Engineer: The target is shikimate kinase from Bacillota: MGKNIVLIGFMGTGKSTIGQRLARKLGMIFVDTDREIEKITGMTVAEIFRKHGEKRFRSEEKLLAHKLAQREGLIISCGGGMPLDPENMKVLGENGVIIGLKASPEDVFRRVMRKRHHRPLIDRELTLERLRAMMAEREKYYQCAHITVDTSTHGIEELVHKIILNLKEFCYGKG

The starting antibody Fv is: VH: EVTLKESGPALVKPTQTLTLTCTFSGFKDPLIILYVGWIRQPPGKALEWLANIDGDDVKYYNPSLKNRLTISKDTSKNQVVLTMTNMDPVDTATYYCARVLIRGFTVWGQGTMVTVSS VL: DIQMTQSPSSLSASVGDRVTITCLASEDIFNRLAWYQQKPGKAPKLLIYAASNLESGVPSRFSGSGSGTDYTLTISSLQPEDFATYYCQQLFYNLFTFGGGTKVEIK

Computed backbone of the complex, before any changes:
């Protein structure tokens, strides 16, 4: 079927945490596309946007998607912009199973604000209402997922077990 | 083994709303998420995909019918429900539910014939 | 929206004949293609998945091939029980389009 596992979803749905646990349990290599672009370019995502613009960052995402799709044994955590270009998801999905991670806006808000503790400007500008609107706008780009899993309903260990079980059943189930 | 069975009315009048239920069984592990699609076939005509509902309630609809279809599930009853509004005689068909895996629609119900007439 | 064009719409063949059915996608579907067999009064049955892989229990006379936009189902030696209508289906993205079907009649 596919030789990679590709995680997509809005920020705060647990892509990185879940992805690292999956990689450990499955003996696979974890890759975060935003971090990989930063490593390759020597710049942060913010610096790329500021100095070179969004078009440059989208070009880096496209190049990376093609590069990663040629490998196997990867858990690929996609940055939020990766699914905005359907060609990236076509390429990654050719050699991988795409898992959509979803969470309630309330849970995403809680997780995002926890990680942004000392960022008062971001805290003041982000509200649950704005977050809900952002999530609704992005939802159409996650419809390419082969499997979608709600991350709001279980603790991390049970959730990882649930994901592994459903990957096995979806990809190799006999019924 | 996984099985699915459709249930609903055999006859619906024009403009009425059709409600179909797919009842499923045969899962050994309660953590396994059922992924179900609905397909219809007018007499003597081709299969037409209607809607899917995936593991954690993500829904997909045939764009030509999107404003008429609602799919939902009730995991406590092992059921997936399809609702189709404003029925018309051209919607007369056999309606199937089927399990979706990466391979395709691997297990089908036997189908239920729905006739739309006055 | 991906359109699937299936040909021929019907054919007649004798037992033992080699039968070929073609399915064309309006864009590349990356081998995310299934073939189904449907006998009169029955639900469809999955035959081929991912363009070329046989579903469990399907006789080896059935085979699938193709890539990109062009896909083919072949029955190497037609048997009386193969009288049926055959459908292709794309599974790329979550818009699950079926082809128009091919009715295979046995002479």
């Amino acid at each position: 079927m596919g030789k990679n596992i590709v995680l997509i979803g809005f920020m705060g749905t647990g892509k990185s945490t879940i992805g690292q646990r999956l990689a450990r349990k499955l003996g696979m290599i974890f890759v975060d596309t935003d971090r990989e672009i930063e490593k390759i370019t020597g710049m942060t995502v913010a610096e790329i946007f500021r100095k070179h613009g969004e078009k440059r960052f989208r070009s880096e995402e496209k190049l990376l998607a093609h590069k990663l799709a040629q490998r196997e044994g990867l858990i690929i955590s996609c940055g939020g912009g990766m699914p905005l270009d359907p060609e990236n998801m076509k390429v990654l999905g050719e050699n991988g199973v795409i898992i959509g991670l979803k969470a309630s806006p309330e849970d995403v808000f809680r997780r995002v604000m926890r990680k942004r503790h000392h960022r008062p400007l971001i805290d003041r500008e982000l509200t649950l209402e704005r977050l809900r609107a952002m999530m609704a706008e992005r939802e159409k780009y996650y419809q390419c997922a082969h499997i979608t899993v709600d991350t709001s309903t279980h603790g991390i260990e049970e959730l990882v077990h649930k994901i592994i079980l459903n990957l096995k059943e979806f990809c190799y189930g006999k019924g | 083994e996984v099985t699915l069975k459709e249930s609903g009315p055999a006859l619906v009048k024009p403009t009425q709303t059709l409600t179909l239920t797919c009842t499923f069984s045969g899962f050994k592990d309660p953590l396994i998420i059922l992924y179900v699609g609905w397909i219809r076939q007018p007499p003597g005509k081709a299969l037409e995909w209607l809607a899917n509902i995936d593991g954690d309630d993500v829904k997909y609809y045939n764009p030509s019918l999107k404003n008429r279809l609602t799919i939902s599930k009730d995991t406590s009853k092992n059921q997936v429900v399809l609702t189709m509004t404003n029925m018309d005689p051209v919607d007369t068909a056999t309606y199937y539910c089927a399990r979706v895996l990466i391979r395709g629609f691997t297990v089908w119900g036997q189908g239920t014939m729905v006739t739309v007439s006055s | 929206d991906i359109q699937m064009t299936q040909s021929p719409s019907s054919l007649s063949a004798s037992v033992g004949d080699r039968v070929t059915i073609t399915c064309l996608a309006s864009e590349d579907i990356f081998n995310r293609l299934a073939w189904y067999q449907q006998k009169p009064g029955k639900a469809p049955k999955l035959l081929i998945y991912a363009a070329s892989n046989l579903e469990s229990g399907v006789p080896s006379r059935f085979s699938g091939s193709g890539s990109g936009t062009d896909y083919t189902l072949t029955i190497s030696s037609l048997q009386p029980e193969d009288f049926a209508t055959y459908y292709c289906q794309q599974l790329f993205y979550n818009l699950f389009t079926f082809g128009g079907g091919t009715k295979v009649e046995i002479k």

Analyst: All structures and binding outcomes here are computed predictions, not measurements.

Engineer: Numbering each chain sequentially, with H: and L: marking the antibody's heavy and light chains and no prefix for the target, what do H:D54→Q and H:L101→K do?

Analyst: Predicted affinity increases greatly. In CDR-H2, aspartate only grazes I147 and T148, while the longer glutamine hydrogen-bonds to the T148 backbone. In CDR-H3, lysine keeps leucine's packing against F170, adding a salt bridge to E169 and hydrogen bonds to the E169 and Y172 backbones. Either mutation could drive the gain, and both enter the working design.

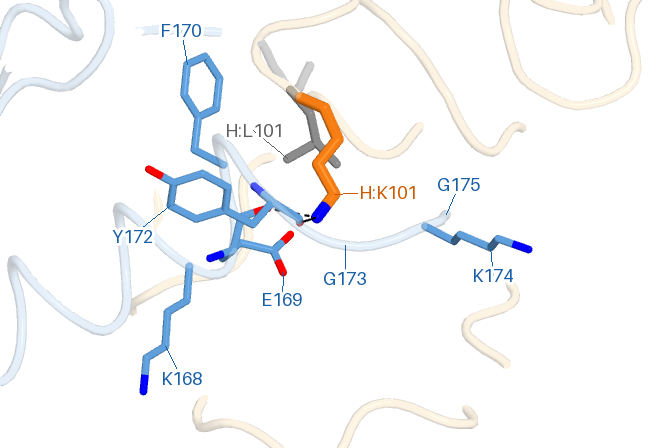
H:L101→K beside E169, F170 and Y172, with the old side chain gray, the new one orange and target residues blue. Throughout, dashed lines are the polar contacts of just the one model drawn; a bond that most other predictions lack is treated as absent in the text.

Engineer: What about H:R103→L with L:F30→D?

Analyst: That pair is expected to hurt badly. In the working design, H:R103 rests against M1 and L:F30 against K90. The candidate cannot be placed reliably on the target, so contacts cannot explain the loss. Neither mutation is kept.

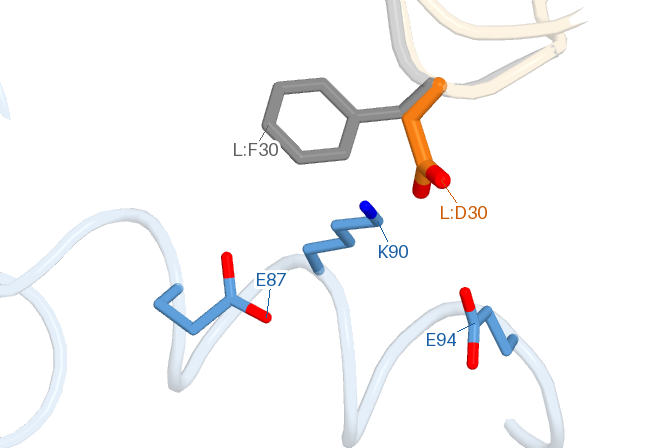
L:F30→D near E87, K90 and E94, with the candidate laid onto the working design's pose.

Engineer: And H:F27→R with H:R103→F?

Analyst: Predicted affinity decreases sharply, so both are dropped. Beforehand, H:F27 only brushes E169 and H:R103 meets M1; afterward, the binding arrangement is uncertain. Both this candidate and the previous one remove the positive charge at H:103, which may matter, but neither isolates it.

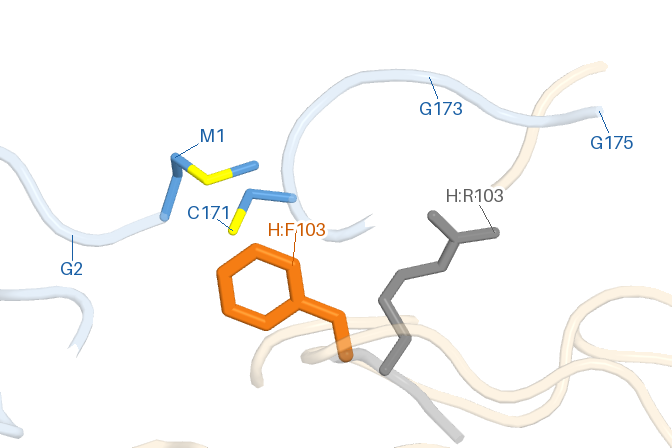
H:R103→F near M1, G173 and G175.

Engineer: How does L:Y93→N fare?

Analyst: It is expected to help, and joins the working design. The CDR-L3 tyrosine packs against Q143, whereas the smaller asparagine touches it lightly. Elsewhere, H:D56 gains packing with K162 and H:K101 with G175, while several contacts with M1 disappear. Removing the ring may let the interface settle differently, though the local contact alone does not explain the gain.

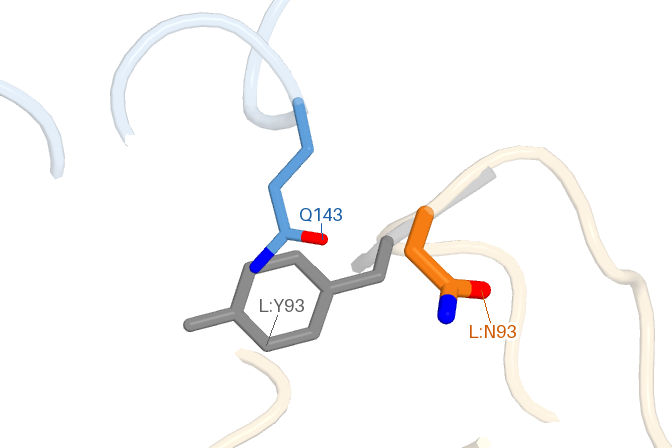
L:Y93→N beside Q143.

Engineer: What happens next door with L:F92→M?

Analyst: Predicted affinity decreases. Phenylalanine lies against C144, but methionine meets K90 instead, and the antibody shifts. H:I33 gains contacts with K162 and N166 while leaving L165, and H:Y35 loses its packing with E169. The rigid ring may help set the antibody's orientation, and it stays.

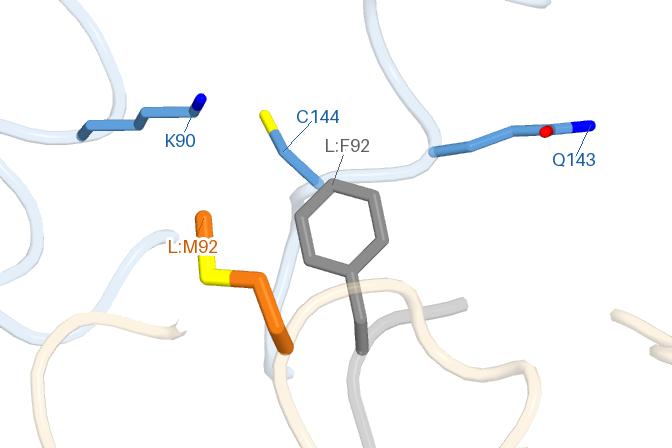
L:F92→M among K90, Q143 and C144.

Engineer: What does H:K101→G do?

Analyst: This mutation is expected to hurt. Without a side chain, glycine hardly reaches F170 and loses the E169 salt bridge and both hydrogen bonds to the target backbone. Nearby, H:I102 loses C171 and H:T106 its bond to G175, suggesting a looser CDR-H3. Lysine remains.

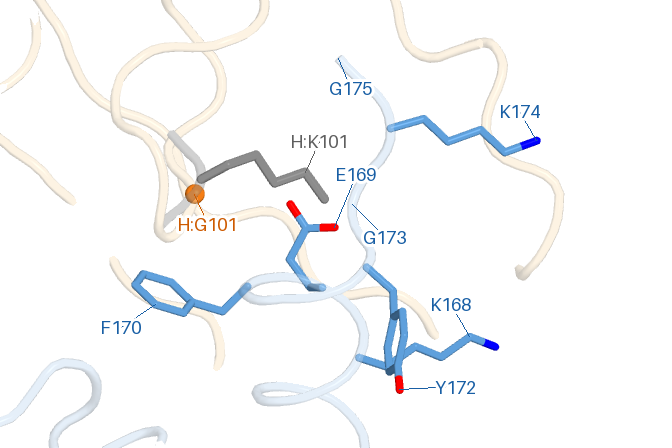
H:K101→G beside E169, F170 and Y172.

Engineer: And H:Y35→F?

Analyst: Predicted affinity increases, making this the working design. Removing the hydroxyl in CDR-H1 costs a hydrogen bond to N166, but the ring still packs against N166, E169 and F170 and now reaches I147. This partly hydrophobic patch probably suits a nonpolar ring. Elsewhere, L:D28 gains a salt bridge to K90 and L:F30 meets M89, while H:D56 loses its salt bridge to K162.

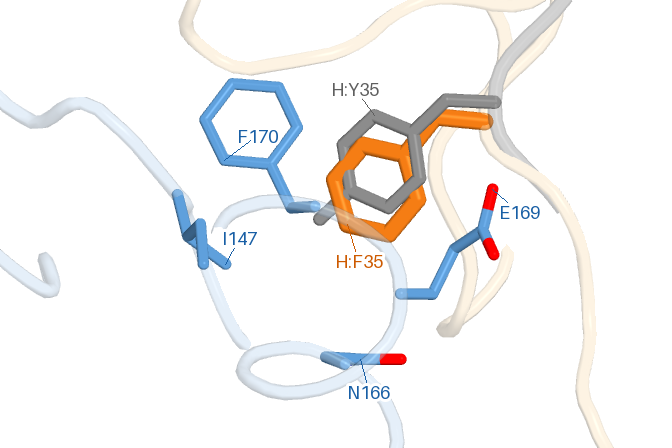
H:Y35→F among I147, N166, E169 and F170.

Engineer: How about H:I33→Q together with H:K101→A?

Analyst: Together they are expected to hurt, and neither is kept. Position H:33 makes only marginal contact with either side chain. Alanine at H:101 merely grazes F170 and cannot make lysine's bonds to E169 and Y172. That is the likelier cause, given the glycine result, though glutamine may contribute.

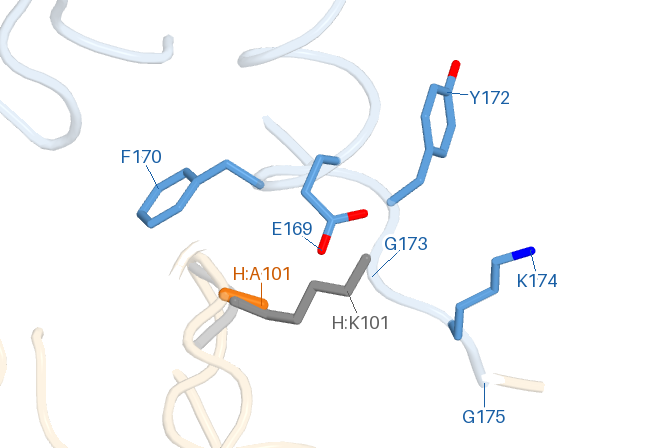
H:K101→A near E169, F170 and Y172.

Engineer: What follows from H:R99→Q?

Analyst: Predicted affinity decreases. This CDR-H3 arginine forms another salt bridge with E169, whereas neutral glutamine only skims K174 and G175. H:F35 also loses its packing with E169. The glutamate seems to favor having both positive partners, and arginine stays.

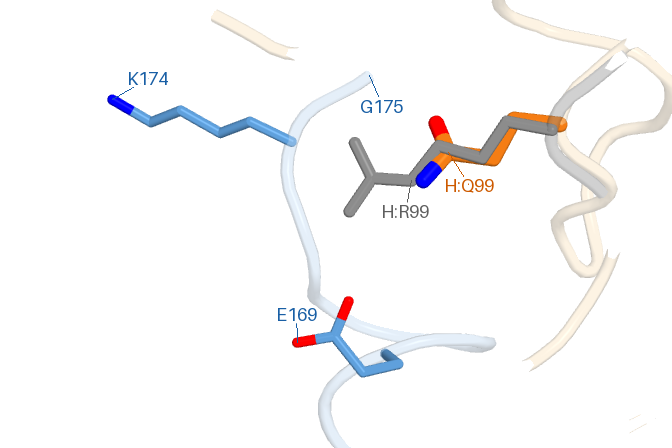
H:R99→Q near E169, K174 and G175.

Engineer: What about H:K101→Y?

Analyst: A large decrease in predicted affinity follows. Tyrosine leaves lysine's partners E169, F170 and Y172 to lie along G173, K174 and G175, hydrogen-bonding to the K174 backbone. H:Q54 also loses its bond to T148. Contacts with the terminal loop apparently cannot replace a charged anchor at E169, so lysine is retained.

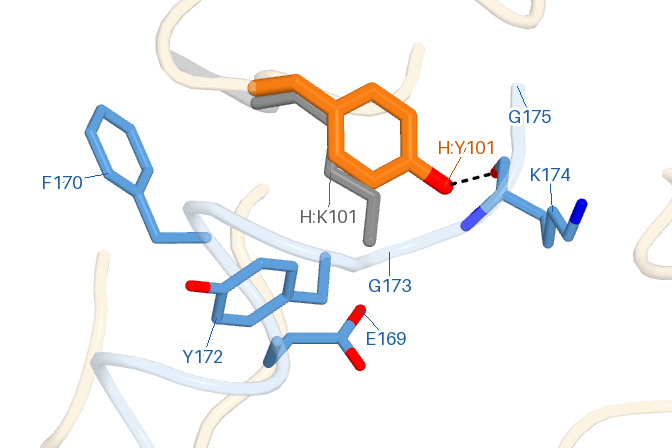
H:K101→Y beside E169, F170 and the stretch from Y172 to G175.

Engineer: And H:V58→Y?

Analyst: Predicted affinity is about unchanged. The CDR-H2 valine packs against T148. Tyrosine does too, adding packing and a hydrogen bond with the target's K102, but H:F35 loses I147. Those changes may cancel, and the working design keeps valine.

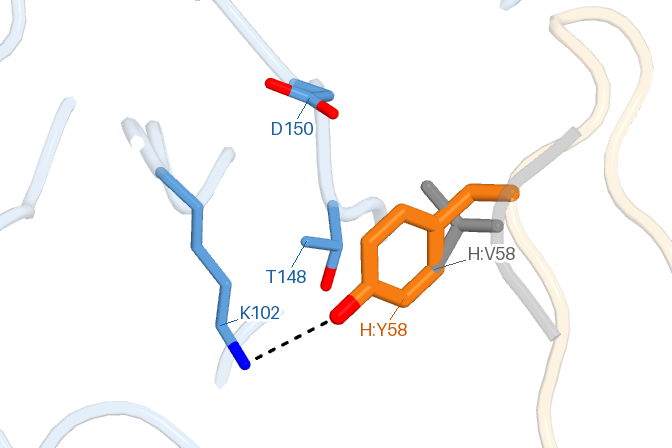
H:V58→Y near the target's K102, T148 and D150.

Engineer: How does H:R103→K compare?

Analyst: It is expected to make little difference, so arginine stays. Lysine gives up the M1 contact and finds no stable partner, which suggests that contact is dispensable. It preserves the positive charge, consistent with a role for charge here but not proof of one.

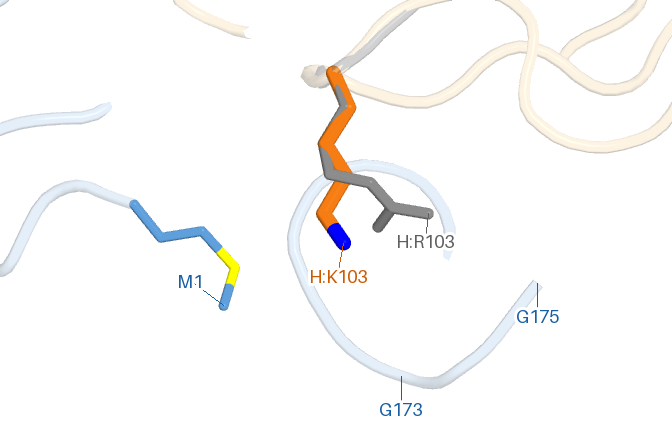
H:R103→K near M1, G173 and G175.

Engineer: What about H:F35→Y with H:Y60→W?

Analyst: Predicted affinity decreases, and both are set aside. Tyrosine at H:35 regains its hydrogen bond to N166 but loses packing with I147 and E169. At H:60, tryptophan replaces a hydrogen bond to T148 with packing alone. The earlier single mutation suggests H:35 accounts for some of the loss, leaving tryptophan's share unclear.

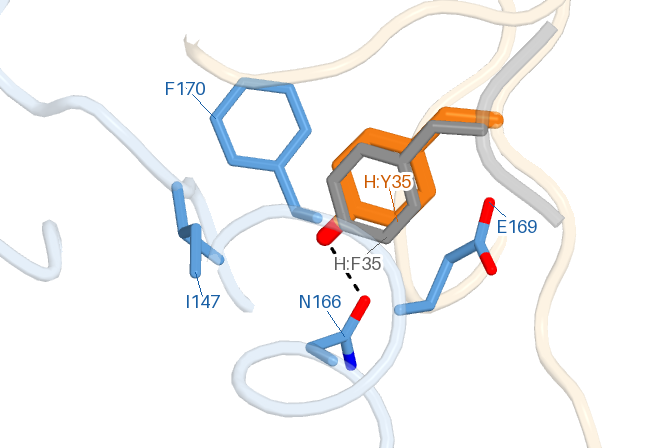
H:F35→Y among I147, N166, E169 and F170.

Engineer: What does L:F30→S do?

Analyst: Predicted affinity holds roughly steady. The CDR-L1 ring covers P86, M89 and K90, while serine just brushes K90. H:D56 regains its salt bridge to K162, so either that compensates or the ring contributes little. Phenylalanine remains.

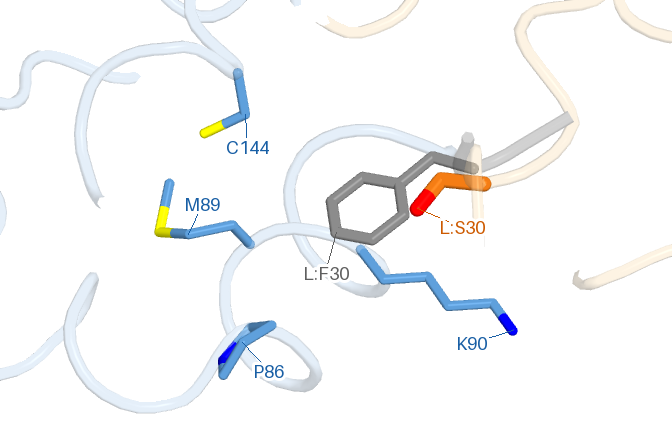
L:F30→S beside P86, M89 and K90.

Engineer: And H:L31→V?

Analyst: It is expected neither to help nor to hurt. Leucine in CDR-H1 scarcely reaches L165, and the shorter valine has no lasting target contact, so there is probably little to lose. Leucine stays.

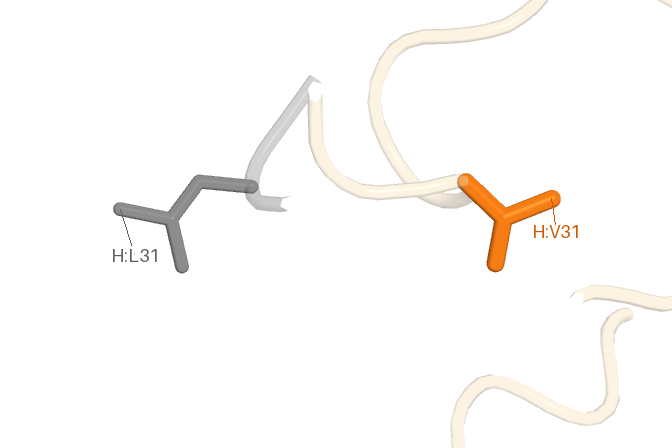
H:L31→V, with the working design laid onto the candidate's pose and no target residue close enough to draw.

Engineer: Which candidate is best overall?

Analyst: The one carrying H:Y35→F, H:D54→Q, H:L101→K and L:Y93→N, with a confidently modelled interface and much higher predicted affinity than the start: VH: EVTLKESGPALVKPTQTLTLTCTFSGFKDPLIILFVGWIRQPPGKALEWLANIQGDDVKYYNPSLKNRLTISKDTSKNQVVLTMTNMDPVDTATYYCARVKIRGFTVWGQGTMVTVSS VL: DIQMTQSPSSLSASVGDRVTITCLASEDIFNRLAWYQQKPGKAPKLLIYAASNLESGVPSRFSGSGSGTDYTLTISSLQPEDFATYYCQQLFNNLFTFGGGTKVEIK

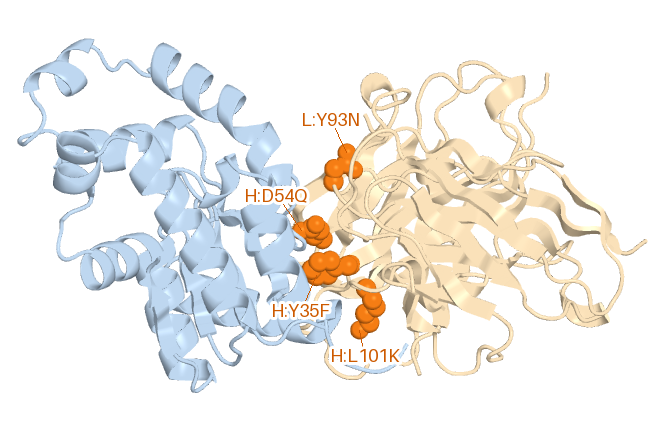
The final complex, with the target pale blue, the antibody pale orange and side chains that differ from the start as orange spheres.

Engineer: What does this target want from a binder?

Analyst: The predictions favor an interface centered on E169 and F170. Long, positive side chains, H:R99 and H:K101, pair with the glutamate, and the lysine also bonds to the neighboring backbone. Nonpolar H:F35 and H:I102 pack against F170, while polar H:Q54 and H:Y60 hydrogen-bond to T148. Near Q143 and C144, they favor phenylalanine at L:92 and the smaller asparagine at L:93.

They disfavor uncharged replacements at H:99 or H:101, a ring hydroxyl at H:35 and methionine at L:92. Hydrophobic residues at H:103 are suspect, though only from paired mutations. Positions H:31, H:58 and L:30 tolerate the replacements tried, so gaining or losing a contact there need not change predicted affinity.